An aspartate on a loop of the divalent-cation tolerance protein CutA stood out in the site bound by this modelled antibody Fv, because CDR-H3 met it with a salt bridge, hydrogen bonds and aromatic packing together. All structures and binding effects described here were predicted by computation, and none was measured.

Target sequence: MGHLQVIVSIDSREGAERIARALVEARLVACFQVLGPMRSIYRWKGEIEQADEWLCLAKTTTERFDELRERLVVLHPYDNPEIIATPIVAGHADYLQWITTETAPTVRS

Starting Fv: VH: QVQLVESGGGVVQPGRSLRLSCAASGFVIELANMHWVRQTPDRGLEWVAIISAESGSTFYADSVKGRFTISRDNYKNTLYLQMNSLRAEDTAVYFCAREYKYKREYTSIRYWGQGTLVTVSS VL: DIQMTQSPSTLSASVGDRVTITCRASQSISNELAWYQQKPGKAPKLLIYKASNLDTGVPSRFSGSGSGTEFTLTISGLQPDDFVTYYCLQDYNLYTFGQGTKVEIK

Predicted starting complex, target first:
């Protein structure tokens, strides 16, 4: 019913694409877009640090988010990965339906 | 949850070989720096080997260099330690271990298995 | 090769005491030192990394300090579960554990 954009960041393009393929194949996201490189600036143990990362945007549903997050934690190289969701409050109707259709769980016999 | 389960320990004679396995779950083993660490009552903890995340570069303690080989099977999500030319001094509990990672930041070894016992004796 | 000298080997103390364990490196290792706790029959547990940072869930009575060649683990107000063995680890160049410190009830 609700649609989500999920934000993930990761330290390599190859890692992002590996995750993207796994999640699309599992029907946990309809798509997983990989952008980068970006420069992340952050505080780590009292110091300002920086790293190159890739930003990822995924489209999914509220119903799939918990399973998506659990799978991301396994696939992601970080012990504390950025996995955050924002609601899609409006969109092109056919596109939103496509998100719902492509994230529907596989029916079992 | 990160879990590491070692297997393959046992009693072997000096000069023989043994392969240890470590089944990893909750993470992708290729993406982690993975270690073998051993322990004896009289020598305590001793680092043995590392295989680096991604590249798979390997490094060894001097005491095992040339005799032990660390490797991984990314399909099975499993770490291995091939131990050749075993000596009595190699008798120990062997732990599989993983480092913590966040962005470019590492901490030391944070995740450990429960160990597998290797006994080298006549 | 970086050698780590940990002292004392055994430490006798009472519940509530403040105790200090020291590790000395044979050369500078900057702040690349970790402290581990190990209960009998269990795997080591990370307490402190990069000399002074508590790992998640480690009680605040544990603290670490030092840089260069000398490092200290301090336990302020020993609890019954703290009477176990402690190791330091340098990870500046490869990996070397100290010989360990067993903390025993006086």
């Amino acid at each position: 019913m609700g649609h989500l954009q999920v934000i993930v960041s990761i330290d390599s393009r190859e890692g992002a694409e590996r995750i993207a393929r796994a999640l699309v194949e599992a029907r946990l996201v309809a798509c997983f877009q990989v952008l980068g490189p970006m420069r992340s600036i952050y505080r780590w143990k009292g110091e300002i640090e920086q790293a190159d990362e890739w930003l990822c945007l995924a489209k999914t549903t509220t119903e799939r988010f918990d399973e998506l997050r659990e799978r991301l934690v396994v696939l992601h190289p970080y012990d504390n990965p950025e996995i955050i969701a924002t609601p899609i409050v409006a969109g092109h109707a056919d596109y939103l339906q496509w998100i719902t259709t492509e994230t529907a769980p596989t029916v079992r016999s | 949850q990160v879990q590491l389960v070692e297997s393959g320990g046992g009693v072997v004679q000096p000069g023989r070989s043994l392969r240890l396995s470590c089944a990893a779950s909750g993470f992708v083993i290729e993406l982690a720096n993975m270690h073998w660490v051993r322990q004896t009552p009289d020598r305590g903890l001793e680092w043995v080997a590392i295989i680096s995340a991604e590249s798979g570069s390997t490094f060894y303690a001097d005491s095992v260099k040339g005799r032990f080989t660390i490797s991984r099977d990314n399909y099975k999500n499993t770490l291995y330690l091939q131990m050749n030319s075993l000596r009595a001094e190699d008798t120990a509990v062997y732990f599989c271990a993983r480092e913590y990672k966040y962005k470019r930041e590492y901490t030391s070894i944070r995740y450990w298995g429960q160990g597998t016992l290797v006994t080298v004796s006549s | 090769d970086i050698q780590m000298t940990q002292s004392p080997s055994t430490l006798s103390a009472s519940v509530g005491d403040r105790v200090t364990i020291t590790c000395r490196a044979s050369q500078s290792i900057s702040n690349e030192l970790a402290w581990y706790q190990q209960k009998p029959g269990k795997a080591p547990k990370l307490l402190i990394y990069k000399a002074s940072n508590l790992d998640t869930g480690v009680p605040s009575r544990f603290s670490g300090s030092g840089s260069g060649t000398e490092f200290t683990l301090t336990i302020s107000g020993l609890q019954p579960d703290d009477f176990v063995t402690y190791y330091c680890l340098q990870d500046y160049n490869l990996y070397t554990f100290g010989q360990g410190t067993k903390v025993e009830i006086k």

Numbering runs sequentially along each chain, without an antibody scheme. The aspartate was target D79, surrounded by heavy-chain R98, Y100, K101 and Y111. Each variant was built on the best design so far, called the parent.

The first variant was heavy-chain K101Y/K103Y. K101 had formed a salt bridge with target D11, packed on Y78 and hydrogen-bonded to D79 through its backbone, while K103 had paired with target E53 and lain against Y42 and Y78. Predicted affinity was lower. No reliable pose emerged, but losing the positive partners of two acidic residues was a plausible cause.

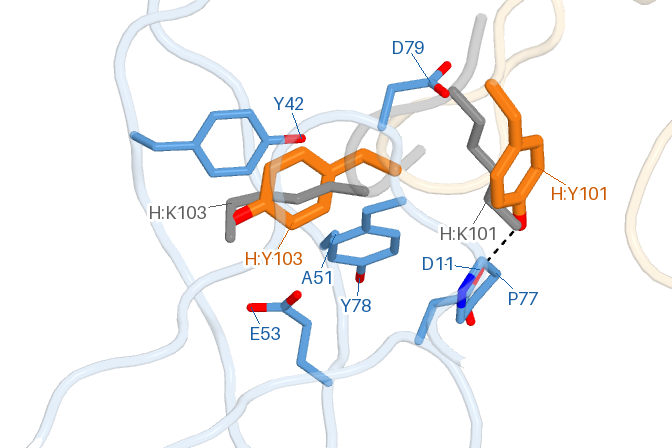
Heavy-chain K101Y/K103Y near target D11, E53 and Y78, with old side chains gray, new ones orange and target residues blue. Each close-up shows one of several predicted models, with close polar atoms joined by dashes; the discussion ignores those that don't recur across predictions.

Next, heavy-chain Y100F was combined with light-chain N53F. The tyrosine had rested on target W44 and D79, and the asparagine on target K45. The pair was predicted to be harmless but no help, so the parent stayed. Heavy-chain F100 kept only the D79 contact, light-chain F53 still met K45, and small gains and losses elsewhere may have cancelled out.

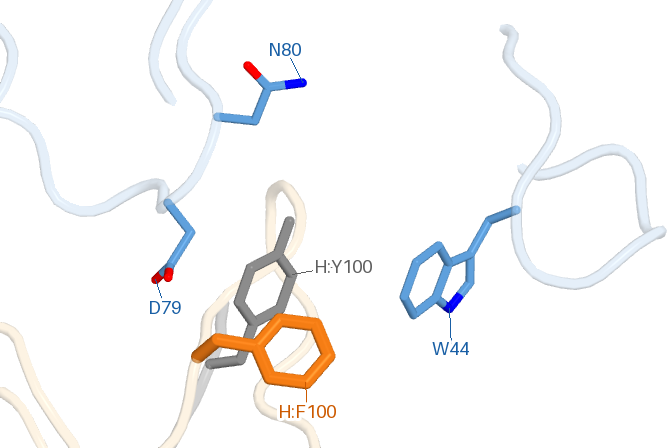
Heavy-chain Y100F beside target W44, D79 and N80.

Light-chain N53F was then paired with heavy-chain Y102F, where the tyrosine had touched target W44, Y78 and N80. This was predicted to stabilize the complex, and both substitutions were kept. F102 retained W44 and N80, light-chain F53 lay on target K45, and heavy-chain T107 now reached W44. A less polar ring may have suited the tryptophan, although neither substitution was tested alone.

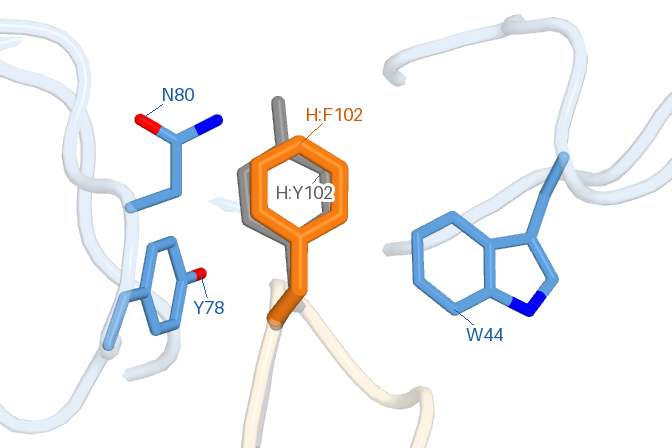
Heavy-chain Y102F among target W44, Y78 and N80.

Heavy-chain F102K/Y111R replaced that ring on target W44 and N80, along with the tyrosine that packed on and hydrogen-bonded to target D79. By the model, this variant was far less likely to bind, and it could not be placed with confidence. Arginine might seem a natural partner for aspartate, but the added charge apparently could not make up for two lost rings.

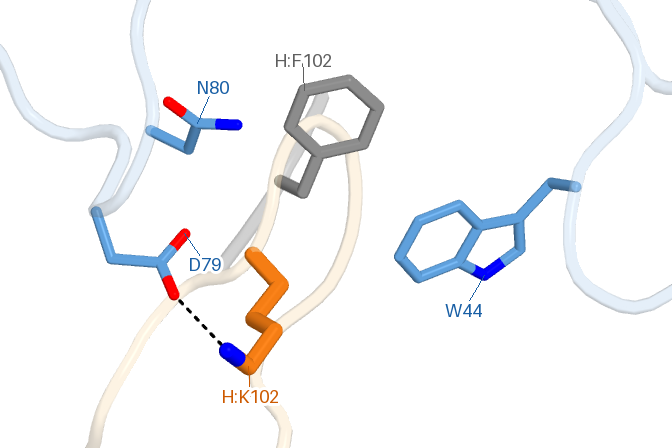
Heavy-chain F102K near target W44, D79 and N80.

Another variant joined heavy-chain R104Y to light-chain Y49L. In the parent, the arginine had a salt bridge to target E49, a hydrogen bond to the Q50 backbone and contact with A51, while the tyrosine packed on and hydrogen-bonded to target K45. Predicted affinity came out lower. Heavy-chain Y104 kept Q50 and A51 and reached D11, and light-chain L49 still touched K45. The missing salt bridge and hydrogen bond to K45 probably outweighed the new packing.

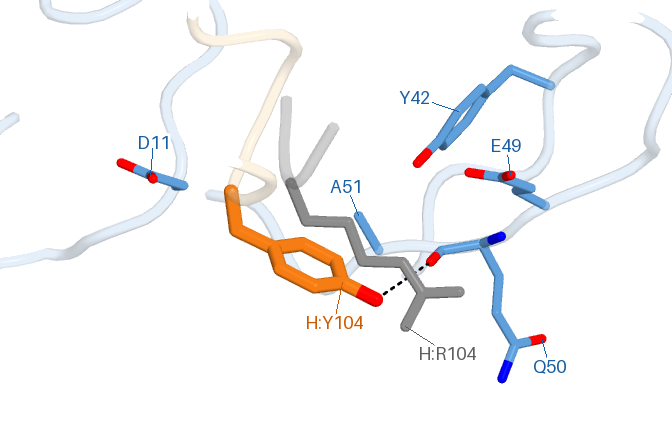
Heavy-chain R104Y with target D11, E49, Q50 and A51.

In heavy-chain L31E/E105K, the leucine had packed on target R18 and P77. The glutamate had hydrogen-bonded to target Y42 and packed on Y42 and W44, close to the like-charged E49. The substitutions were predicted to destabilize the complex severely, leaving no dependable pose. Both new charges looked complementary to their neighbors, so lost packing or the lost hydrogen bond may have mattered more.

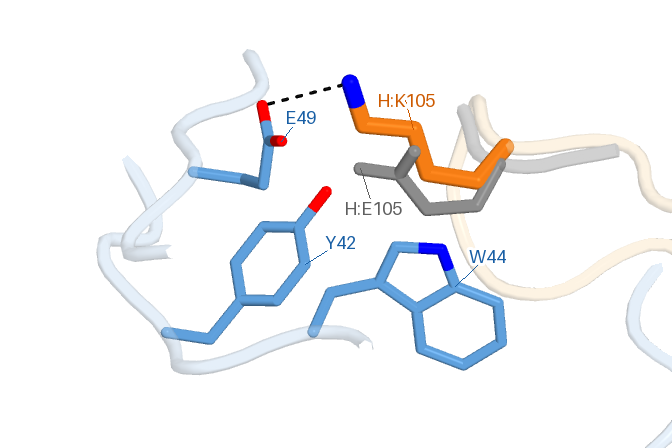
Heavy-chain E105K facing target Y42, W44 and E49.

Heavy-chain L31I/F102D changed the same leucine on target R18 and P77, plus the phenylalanine on target W44 and N80. The model rated it less likely to bind and gave no trustworthy pose. Placing a carboxylate against tryptophan was the more obvious suspect, though the isoleucine could not be cleared.

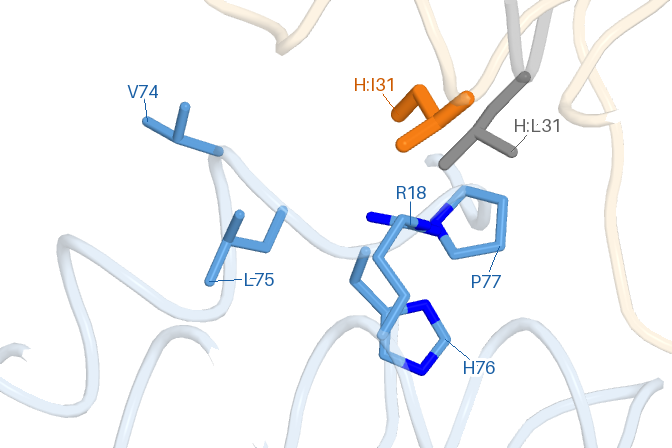
Heavy-chain L31I near target R18 and P77.

With heavy-chain E99D/K101Y, a glutamate that only grazed target D79 was shortened, and the lysine engaging target D11, Y78 and D79 became aromatic. Predicted affinity was far lower, and the binding geometry was uncertain. Both variants containing K101Y had now lost ground, which suggested that the D11 salt bridge mattered or that tyrosine fitted poorly there.

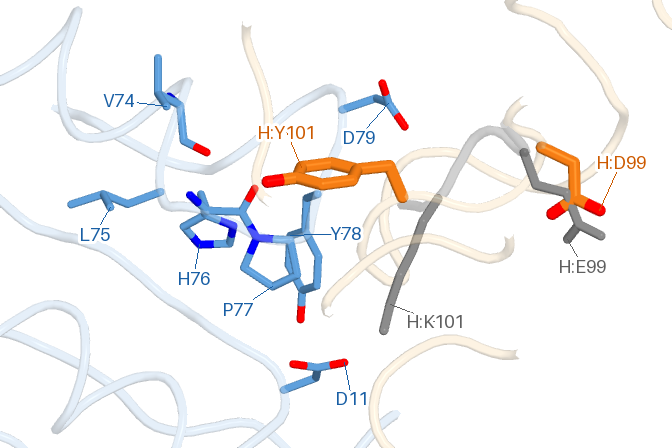
Heavy-chain E99D/K101Y laid onto the parent's pose, near target D11, Y78 and D79.

Heavy-chain F27L/Y111H altered a phenylalanine at the fringe of target V74 and the tyrosine bonded to target D79. This was predicted to be very harmful. No convincing complex was available to inspect, but histidine may have been too short to reach D79, or F27 may have been supporting the shape of CDR-H1.

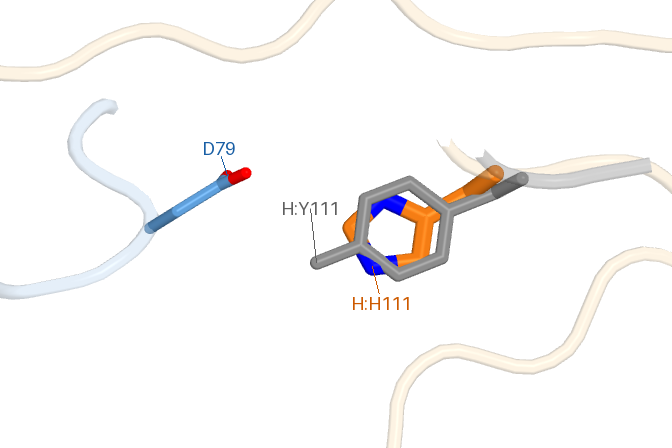
Heavy-chain Y111H beside target D79.

Then came heavy-chain K103R/E105H. The lysine had bridged to target E53 beside Y42 and Y78, and the glutamate had sat on target Y42 and W44 near E49. Predicted affinity was higher, and this became the parent. R103 preserved the lysine's contacts and added target A51, while H105 kept the hydrogen bond to Y42 and now packed on E49 too. The likely benefit was relief of charge repulsion with the existing contacts intact.

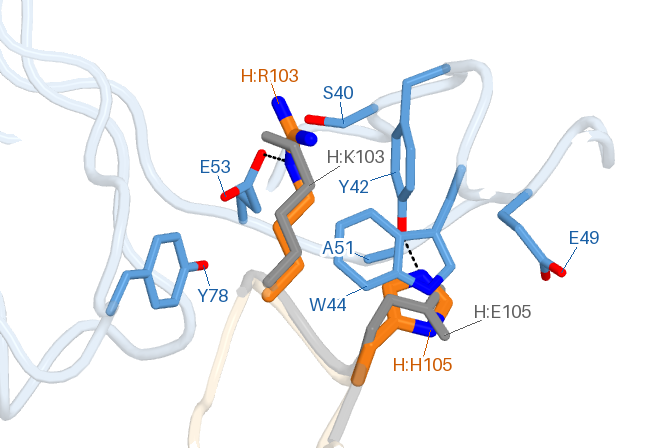
Heavy-chain K103R/E105H against target Y42, W44, E49 and E53.

Heavy-chain F27I, at the position skimming target V74, was tried with light-chain F53E, at the ring lying on target K45. The result was much less likely to bind, by the model. I27 still skimmed V74, and light-chain E53 packed on K45 without forming a salt bridge. These contacts did little to explain so large a drop.

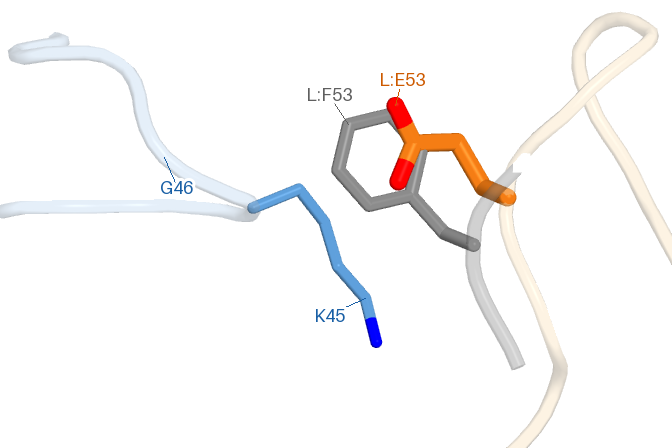
Light-chain F53E beside target K45 and G46.

Heavy-chain A32Q/S57K changed two residues that had no consistent contact with the target. The pair was predicted to be helpful and was carried forward. Q32 gained a hydrogen bond to the backbone of target P77, whereas K57 still had no steady partner. The longer reach of glutamine offered a likely explanation, without excluding a contribution from the lysine.

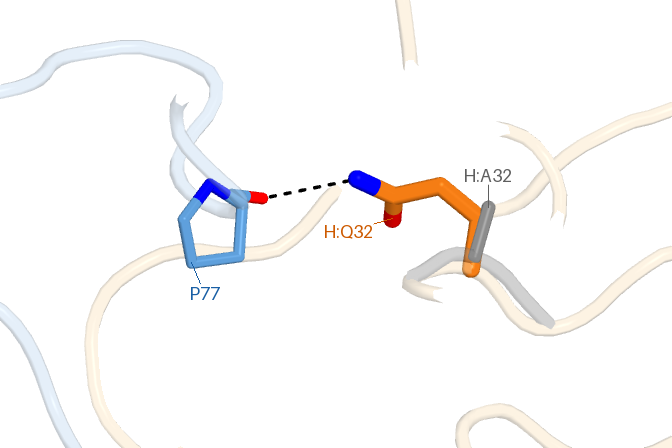
Heavy-chain A32Q next to target P77.

In heavy-chain G26P/K101H, the glycine had brushed target V73 and V74, and the lysine had bridged to target D11 while contacting P77, Y78 and D79. The variant was predicted to destabilize the complex. P26 packed on V74, and H101 kept the backbone bonds to D79 and bonded to the P77 backbone, but offered D11 only a hydrogen bond. That again suggested a need for positive charge, although proline could also have strained its loop.

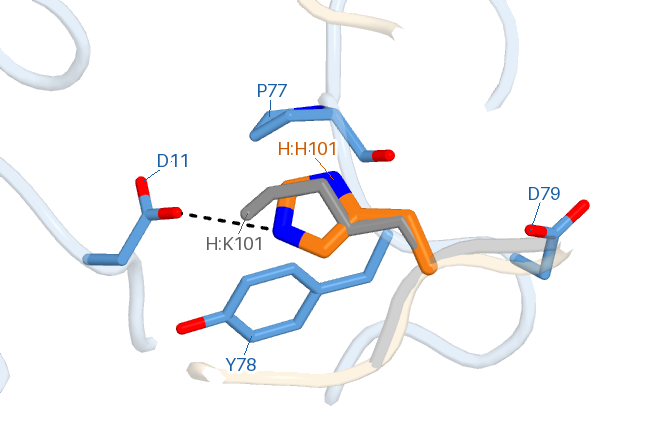
Heavy-chain K101H with target D11, P77, Y78 and D79.

Heavy-chain L31M/F102V/R104K/Y111F changed the residues contacting, respectively, target R18 and P77, W44 and N80, E49 and Q50, and D79. Predicted affinity was lower than the parent's. All four replacements kept those partners, but F111 could not hydrogen-bond to D79. That missing hydroxyl and the smaller surface of V102 were plausible costs.

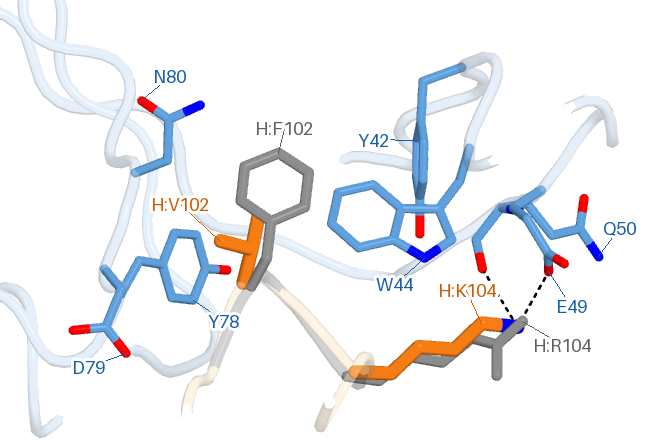
Heavy-chain F102V/R104K near target W44, E49, Q50 and N80.

Heavy-chain H105E and light-chain F53N together restored two starting residues. The histidine had touched target Y42, W44 and E49, and the phenylalanine target K45. The reversal was predicted to be harmful. Light-chain N53 still met K45 and heavy-chain E105 still bonded to Y42, but a negative charge was back beside E49, consistent with repulsion there.

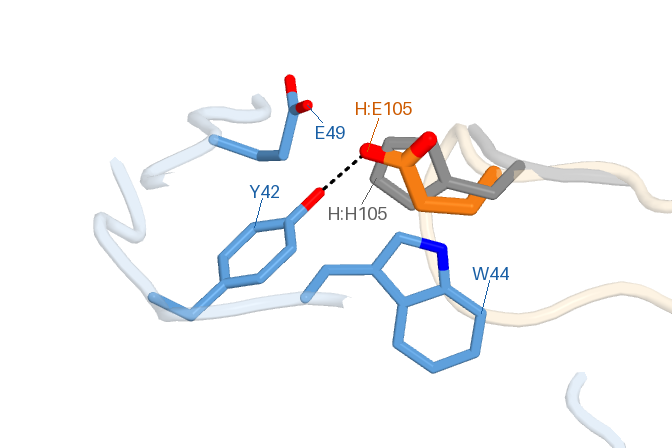
Heavy-chain H105E facing target Y42, W44 and E49.

Heavy-chain L31V/S52E/Y106W was combined with light-chain N31S. Of the old residues, only the leucine had held steady contacts, with target R18 and P77. By the model this variant was more likely to bind, and it became the parent. V31 kept only P77, heavy-chain E52 and W106 had no regular partners, and light-chain S31 grazed target K45. Elsewhere, heavy-chain E54 gained a salt bridge to target R18, and packing shifted around heavy-chain V28, F102 and R103. The shorter valine may have freed R18 to pair with E54, but no substitution was isolated.

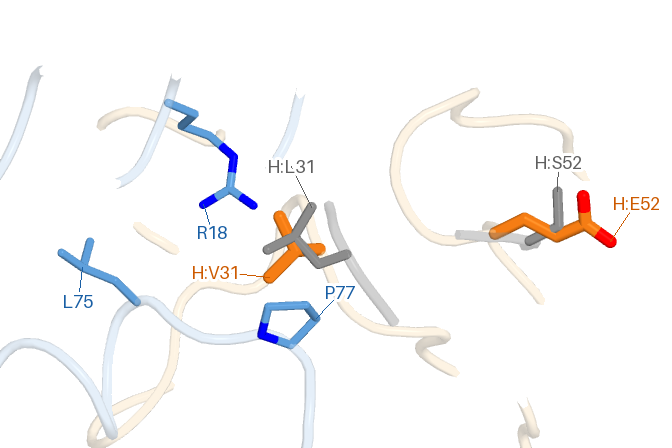
Heavy-chain L31V/S52E with target R18, L75 and P77.

That variant was the best overall, with a confidently modelled interface and far higher predicted affinity than the start. It carried heavy-chain L31V/A32Q/S52E/S57K/Y102F/K103R/E105H/Y106W and light-chain N31S/N53F.

Final Fv: VH: QVQLVESGGGVVQPGRSLRLSCAASGFVIEVQNMHWVRQTPDRGLEWVAIIEAESGKTFYADSVKGRFTISRDNYKNTLYLQMNSLRAEDTAVYFCAREYKFRRHWTSIRYWGQGTLVTVSS VL: DIQMTQSPSTLSASVGDRVTITCRASQSISSELAWYQQKPGKAPKLLIYKASFLDTGVPSRFSGSGSGTEFTLTISGLQPDDFVTYYCLQDYNLYTFGQGTKVEIK

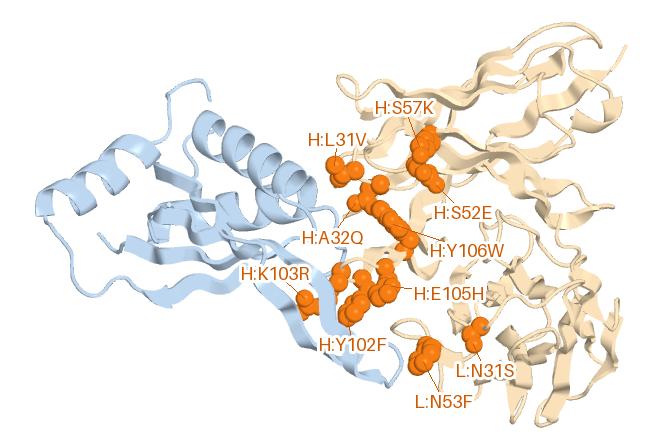
The final complex, with the target pale blue, the binder pale orange and side chains that differ from the start as orange spheres.

Against this target, the predictions favored a CDR-H3 that matched each acidic residue with a positive charge: heavy-chain R98 for target D79, K101 for D11, R103 for E53 and R104 for E49. They also favored tyrosine at heavy-chain 111 to bond with D79, phenylalanine at 102 against target Y42 and W44, and histidine at 105 beside target W44 and E49. Around that core, the preferred design had small hydrophobic residues at heavy-chain 28 and 31 on target V74, L75 and P77, heavy-chain Q32 on the P77 backbone, heavy-chain E54 opposite target R18, and light-chain F53 on target K45.

The predictions disfavored variants that removed the positive charge at heavy-chain 101, 103 or 104, put a charged or small residue at 102, placed glutamate or lysine at 105, or replaced heavy-chain F27 or Y111. Because substitutions always came in groups, each of these single-position preferences remained an inference.